# A nanobody on the strands of archease

The surface covered by this nanobody lay along several strands of archease from Natronococcus sp. AD5, with a little of an adjoining loop. It mixed acidic and neutral polar side chains with a few hydrophobic ones. All structures and binding outcomes here were computed, and none was measured.

Target sequence: MSYTILDHPADVKFRTTGTTLEEAFANVVCAVANIVESENIIDQRDESSLQREIQIEAESREALLFDFLDQLILLQDLEDAVVSHAEDLTIVETENNTYTLLATIVIRPIPSGKAFLDVKAPTYSEMRIESNDEWILDAVLDI

Starting nanobody: DVQLVESGGGLVQPGGSLRLSCAASESISRIRQIAWYRQGPGEQRELVAVISAMGMTIYADSVKGRFTISRDNAKNMVYLLMSNLRPEDTAVYYCNRQNGPPWGQGTQVTVSS

The two are predicted to dock like this:
Amino acid sequence: MSYTILDHPADVKFRTTGTTLEEAFANVVCAVANIVESENIIDQRDESSLQREIQIEAESREALLFDFLDQLILLQDLEDAVVSHAEDLTIVETENNTYTLLATIVIRPIPSGKAFLDVKAPTYSEMRIESNDEWILDAVLDI
Amino acid sequence: DVQLVESGGGLVQPGGSLRLSCAASESISRIRQIAWYRQGPGEQRELVAVISAMGMTIYADSVKGRFTISRDNAKNMVYLLMSNLRPEDTAVYYCNRQNGPPWGQGTQVTVSS
């Protein structure tokens, strides 16, 4: 028997739902938070949380989701923090199928010297945004 | 906890202007987003404009370029300056922190020749 285990980047796929698109997008923040905290690296200290506003324009719901995920990752990197949840998330569809998202993201600082799972990037691979009885958002994160 | 009261509505001719006011019962610097919504006769309530705590704004397509949302945190006020009004802007206008209850009484804007 001859084989070799190669290094392979890990991916994580998640699904969020909501009765509105805003709810489903807000749940994306919780999904990202859960992915990071599943490594159980982050201290459970109830330190004061911080709030950061983001605004994103995109030309499709898929591009909006991609850019939203990218902004969450960037926020974690710039602030040395993990996201927790979204507040005041609003999505407005404007001219030519342009979408604008405005949200407050609650983040929690990472204690000095602690390591946590680093999410590298979102992907368009297997991304799905559908509305039937509810909104369903599928996305894949490159870990 | 925070109560928002709309005012400034009225009857105006097409092409006219009005400024609506949204007065908060306490400091709006503690309220991150405030938005204006409107509901025309027999219509669903729709978003008109949003302003964040930091002053970022979003407008519905139907009002972009004609309406301006602003906030004055020192006065605990949010404003909607409406210009070049059209008959289709006729509605009850509401300000709120969210697209949901509780709703104020709103302020009626009627655009008619």

Numbering runs sequentially along each chain, without an antibody scheme. Each round made substitutions in the current lead, initially the starting nanobody, and was judged against it.

## CDR1 and CDR2

Round 1 put threonine in place of the binder's Arg32 (CDR1) and glutamate in place of Met56 (CDR2). Neither old residue had assignable contacts, since the starting nanobody had no reliable placement on archease. The variant underperformed in silico and was dropped. It too lacked a settled position, so contacts offered no explanation.

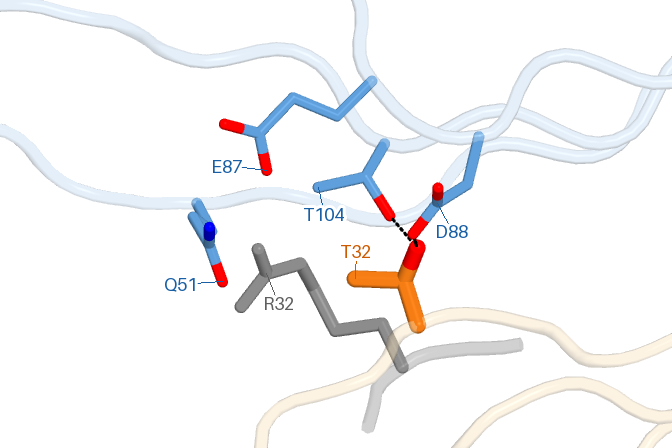
Threonine in place of Arg32 with target Gln51, Glu87, Asp88 and Thr104; close-ups show the old side chain in gray, the new in orange and target residues in blue. Only one of the repeated predictions is pictured each time, with dashes for its possible hydrogen bonds; the description keeps to bonds found in a majority of the models.

Round 2 tried glutamate in place of Met54 and leucine in place of Met56, two CDR2 residues with no defined partners. The pair was expected to enhance affinity and became the current lead. The nanobody now had a definite position: Leu56 rested against target Gln55 and Leu102, while Glu54 lay against target Glu53 and made a backbone hydrogen bond to it, despite their like charges. Leucine plausibly suited its partly hydrophobic surroundings, but neither substitution could be credited alone.

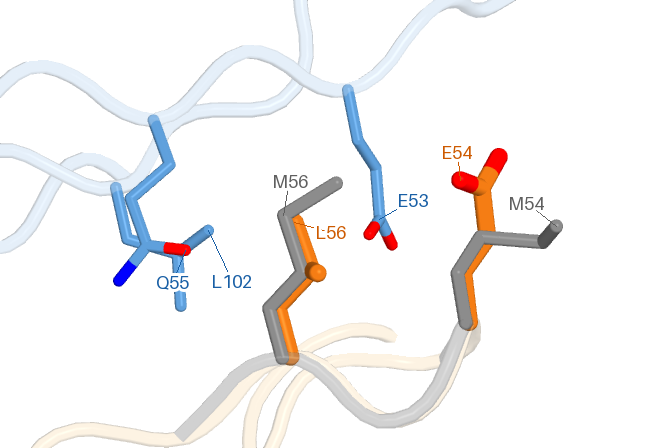
Leucine in place of Met56 and glutamate in place of Met54, with target Glu53, Gln55 and Leu102.

Round 3 combined methionine in place of Gln33 (CDR1) with glutamine in place of Glu54, the partner of target Glu53. Gln33 had lain against target Asp88 and Leu102, hydrogen bonding to both backbones and to target Thr90. This design underperformed badly in silico, and its placement became uncertain. Methionine cannot reproduce an amide's hydrogen bonds, a likely cost, though position 54 may have contributed.

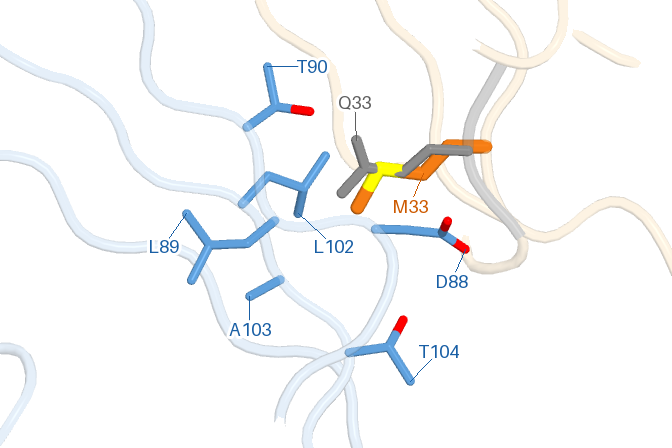
Methionine in place of Gln33, with target Asp88, Thr90 and Leu102.

In round 4, arginine went in place of Val50 in CDR2, which had only grazed target Thr90 and Leu102, and aspartate in place of Glu54, beside target Glu53. Together they were expected to reduce affinity sharply. No dependable complex emerged. Arginine may have been too large and polar for valine's spot, but its effect was inseparable from that of shortening residue 54.

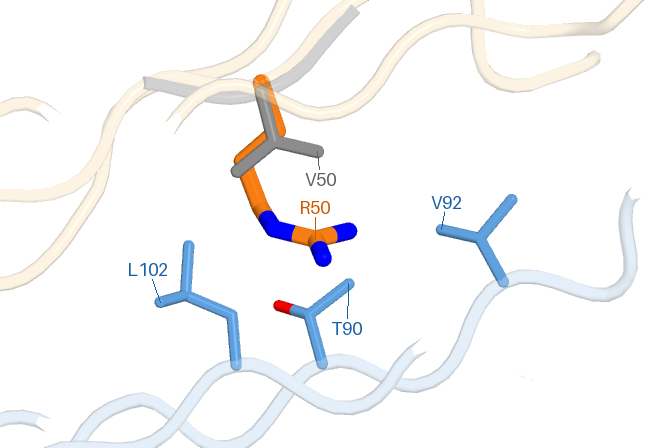
Arginine in place of Val50, laid onto the earlier design's pose, with target Thr90, Val92 and Leu102.

Round 5 tested proline in place of Arg32, which had leaned on target Gln51. It outperformed the current lead in silico and was carried forward. Pro32 sat against target Glu87, Asp88 and Thr104, although neighboring Gln33 lost its hydrogen bond to the backbone of target Asp88. The compact ring probably fitted this patch and may have stiffened CDR1.

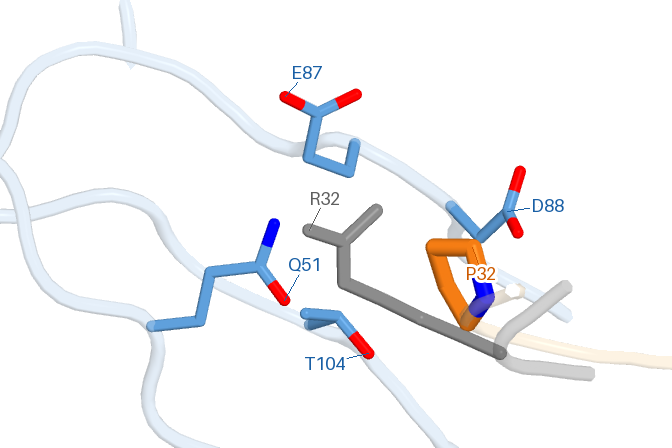
Proline in place of Arg32, with target Gln51, Glu87, Asp88 and Thr104.

## CDR2 over the target's strands

Round 6 placed tryptophan in place of Tyr59, a CDR2 residue that just brushed target Val92. Predicted affinity was essentially unchanged, and tyrosine stayed. Tryptophan made the same glancing contact, while binder Ile58 gained one with target Thr90. Position 59 seemed too peripheral for a larger ring to matter.

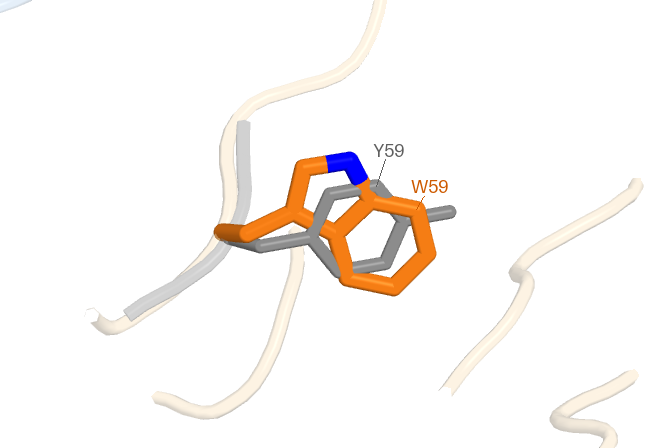
Tryptophan in place of Tyr59, with no target residue near enough to be drawn.

For round 7, tyrosine stood in place of Ile58, which had nestled against target Val92, Thr100 and Leu102. A large reduction in affinity was expected. The nanobody no longer had a clear docking position, perhaps because a long aromatic side chain could not fit the largely hydrophobic patch that held isoleucine.

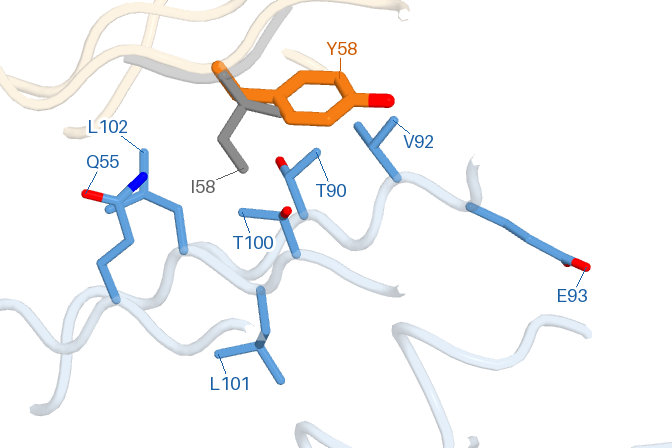
Tyrosine in place of Ile58, laid onto the earlier design's pose, with target Val92, Thr100 and Leu102.

Round 8 introduced valine in place of Glu54, which had touched target Glu53 and bonded to it through the backbone. The variant underperformed by a wide margin in silico and could not be placed reliably. Removing the like charge thus brought no net benefit. Valine's branching close to the backbone may have disturbed the loop's shape.

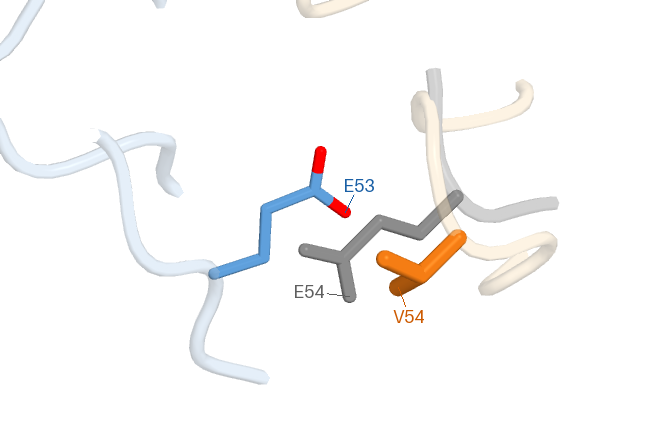
Valine in place of Glu54, with target Glu53.

Round 9 had threonine in place of Val50, again the residue that skimmed target Thr90 and Leu102. This was expected to reduce affinity greatly, and the modelled complex became unreliable. The two side chains are nearly the same size, so polarity was the likelier problem. Such light contacts hardly explained the loss, and valine may instead have supported the nanobody's own structure.

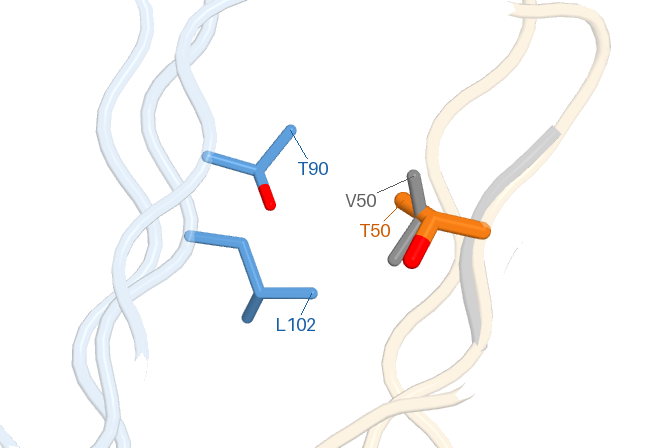
Threonine in place of Val50, laid onto the earlier design's pose, with target Thr90 and Leu102.

## Polar contacts and their neighbors

Round 10 used asparagine in place of Gln33, which had lain against target Asp88 and Leu102 and hydrogen bonded to both and to Thr90. In silico it underperformed severely, with no trustworthy placement. Asparagine keeps the amide but is one carbon shorter, suggesting that the position needed reach as well as hydrogen bonding.

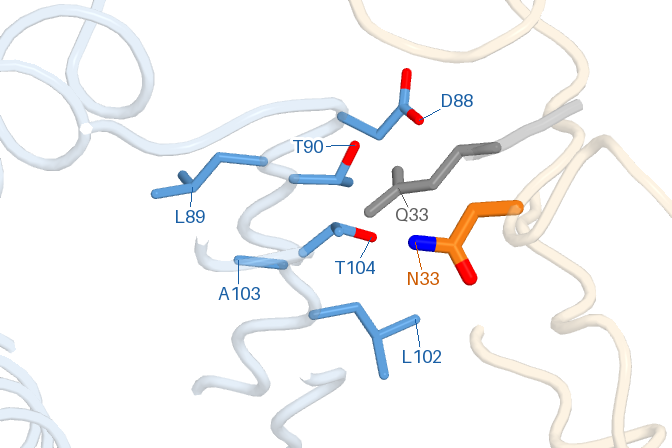
Asparagine in place of Gln33, with target Asp88, Thr90 and Leu102.

Round 11 put arginine in place of Ser52, a CDR2 residue that had hydrogen bonded to target Glu53 and touched target Leu102. The substitution was expected to reduce affinity steeply, and no stable position was found. Although a positive charge might suit a nearby glutamate, serine's niche probably had no room for arginine.

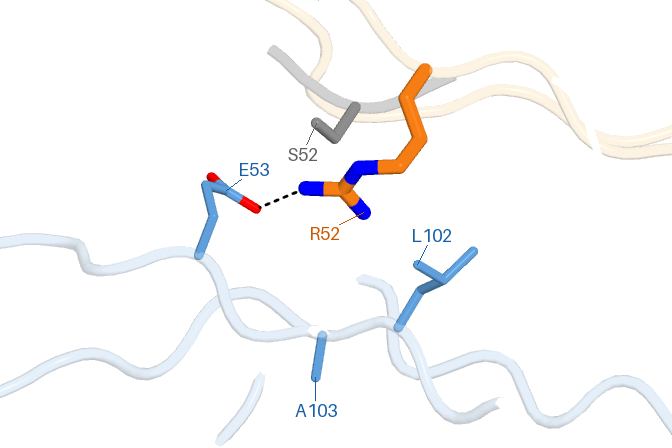
Arginine in place of Ser52, with target Glu53, Leu102 and Ala103.

Round 12 paired glutamate in place of Pro32 with glutamine in place of Thr57 in CDR2. The proline had rested on target Glu87, Asp88 and Thr104, and the threonine had made a backbone hydrogen bond to target Gln55. The pair underperformed heavily in silico, leaving the binding position unresolved. An acid beside two target acids was a plausible cause, though the round did not isolate it.

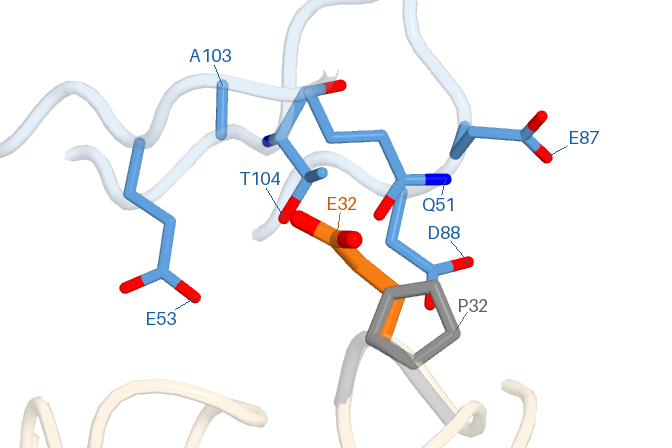
Glutamate in place of Pro32, laid onto the earlier design's pose, with target Glu87, Asp88 and Thr104.

Round 13 tried tyrosine in place of Val50, with its faint contacts to target Thr90 and Leu102. A large drop in affinity was expected, and the complex was again poorly defined. Alongside arginine and threonine, this suggested that position 50 needed to be both small and nonpolar.

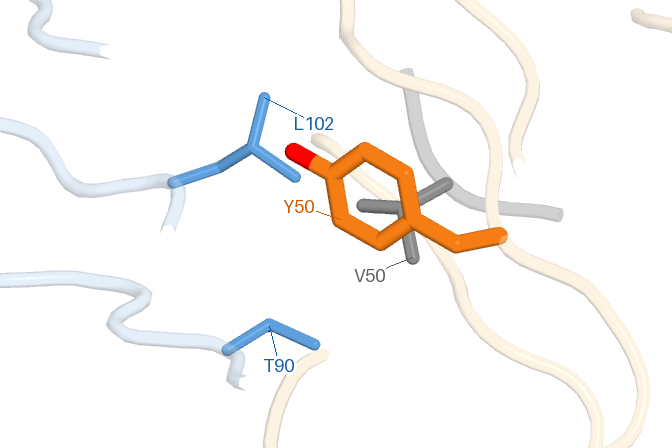
Tyrosine in place of Val50, with target Thr90 and Leu102.

Round 14 brought leucine in place of Glu54 and alanine in place of Thr57, which had made backbone hydrogen bonds to target Glu53 and Gln55, respectively. The design underperformed in silico. Leu54 kept the bond and contact with target Glu53, and binder Val50 and Ile58 gained contact with target Thr90, but Ala57 only grazed target Gln55. That lost hydrogen bond may have mattered, though either substitution could have been responsible.

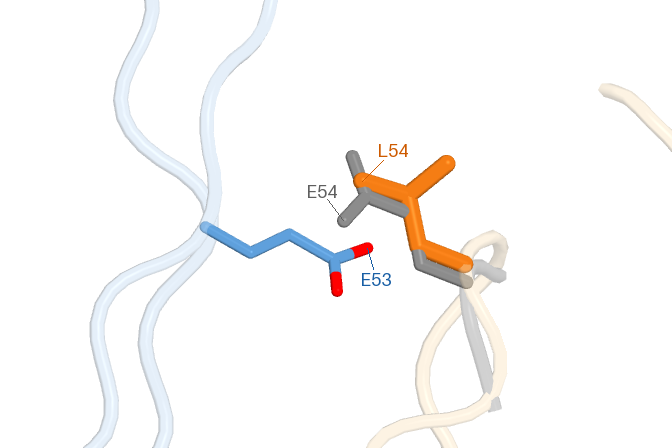
Leucine in place of Glu54, with target Glu53.

## CDR3 and CDR2

Round 15 set arginine in place of the binder's Gly100, a CDR3 residue without any persistent target contact. It was expected to enhance affinity greatly and became the current lead. Arg100 itself made no lasting contact either. However, binder Arg97 gained salt bridges to target Glu87 and Asp88, and Gln33 recovered its hydrogen bond to the backbone of target Asp88. The effect was probably indirect: replacing flexible glycine may have steadied CDR3, and added positive charge may have suited the acidic surface.

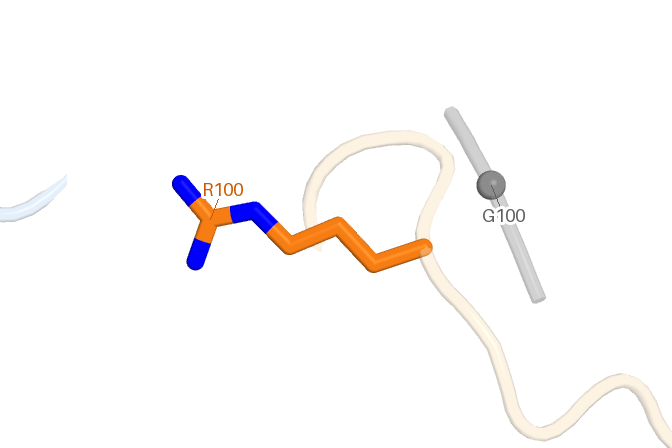
Arginine in place of Gly100, with no target residue near enough to be drawn.

Round 16 combined phenylalanine in place of Leu56, which had touched target Gln55 and Leu102, with lysine in place of Arg97, the partner of target Glu87 and Asp88. The variant underperformed markedly in silico. Phe56 kept leucine's contacts and added target Thr100, but Lys97 held no steady contact. Hydrogen bonds also vanished from binder Gln33 to the target's Asp88 backbone, binder Ala53 to target Glu53, and binder Thr57 to target Gln55. Lysine may have lacked arginine's ability to span two acids, or the ring may have displaced CDR2.

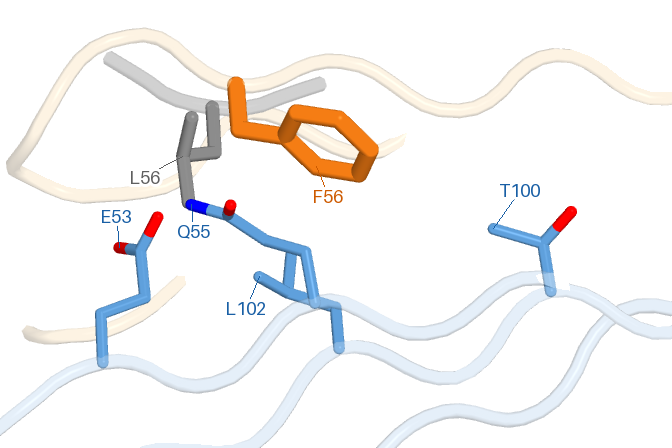
Phenylalanine in place of Leu56, with target Gln55, Thr100 and Leu102.

Round 17 tested tyrosine in place of Glu54, still lying against target Glu53. It was expected to reduce affinity substantially. Tyr54 retained the contact and backbone hydrogen bond, but binder Ser52 lost touch with target Leu102, and Gln33 lost its bond to the target's Asp88 backbone. The ring may have shifted the interface, though the contacts never explained why glutamate fared best beside another glutamate.

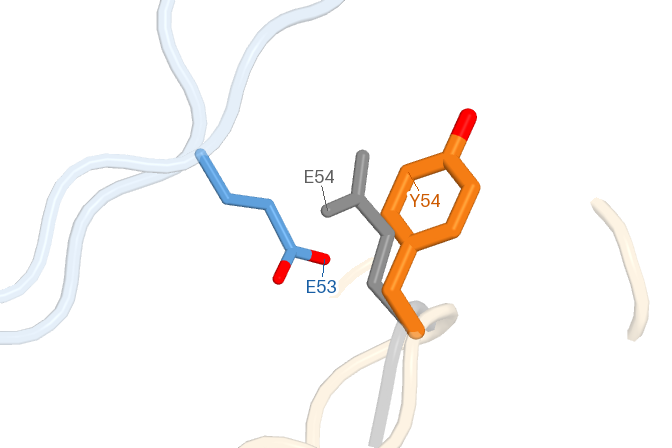
Tyrosine in place of Glu54, with target Glu53.

Round 18 joined leucine in place of Ile58, which had sat on target Val92, Thr100 and Leu102, with aspartate in place of Arg97, salt-bridged to target Glu87 and Asp88. This design underperformed drastically in silico and had no dependable placement. Reversing the charge opposite two acids was the likelier cause, but leucine's different branching was not tested separately.

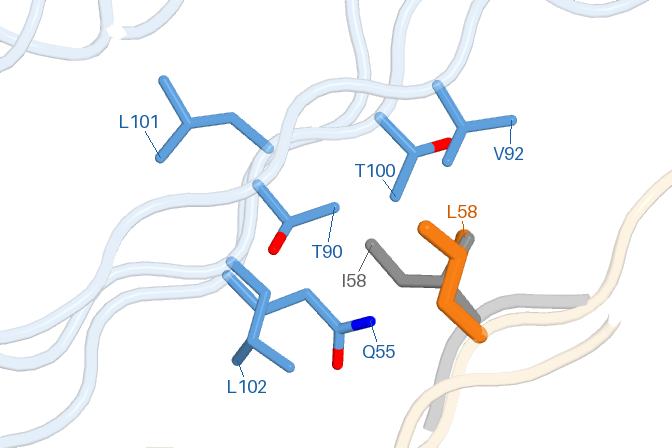
Leucine in place of Ile58, laid onto the earlier design's pose, with target Val92, Thr100 and Leu102.

## The whole interface

The best design came from round 15 and carried Pro32, Glu54, Leu56 and Arg100. It far outperformed the starting nanobody in silico, with a confidently predicted interface.

Final nanobody: DVQLVESGGGLVQPGGSLRLSCAASESISRIPQIAWYRQGPGEQRELVAVISAEGLTIYADSVKGRFTISRDNAKNMVYLLMSNLRPEDTAVYYCNRQNRPPWGQGTQVTVSS

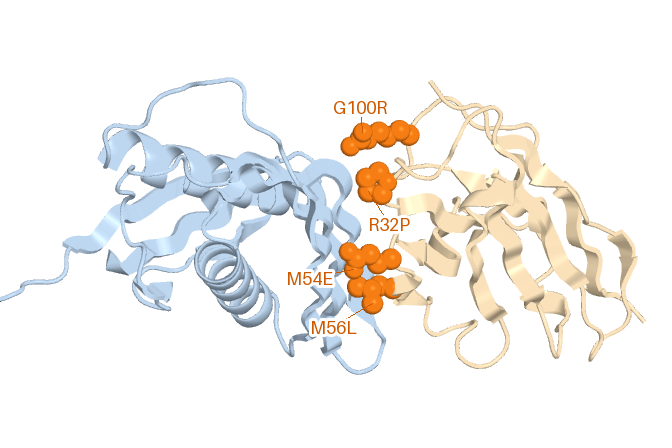
The final complex, with the target in pale blue, the binder in pale orange and side chains differing from the start as orange spheres.

At the target's acidic Glu87 and Asp88, the predictions favored binder Arg97 for salt bridges, a compact proline at 32, and arginine at 100 as indirect support. They favored full-length glutamine at 33 to link target Asp88, Thr90 and Leu102. Binder Gln98 also bonded to target Thr90 and the Leu89 backbone, and framework Asp61 contacted target Thr94 and Glu95, but neither was varied.

Along target Glu53 and Gln55, the favored CDR2 had a small serine at 52 and backbone hydrogen bonds from Ala53, Glu54 and Thr57, with glutamate preferred at 54 despite its charge. Around target Leu102, the predictions favored aliphatic Leu56 and Ile58, with small, nonpolar Val50 nearby. Position 59 tolerated either aromatic residue tried.

The predictions disfavored bulky replacements at binder positions 50, 52, 54 and 58, polarity at 50, valine at 54 and a shorter amide at 33. Less certainly, since these came with other substitutions, they argued against acids at 32 or 97 and against lysine as a stand-in for Arg97.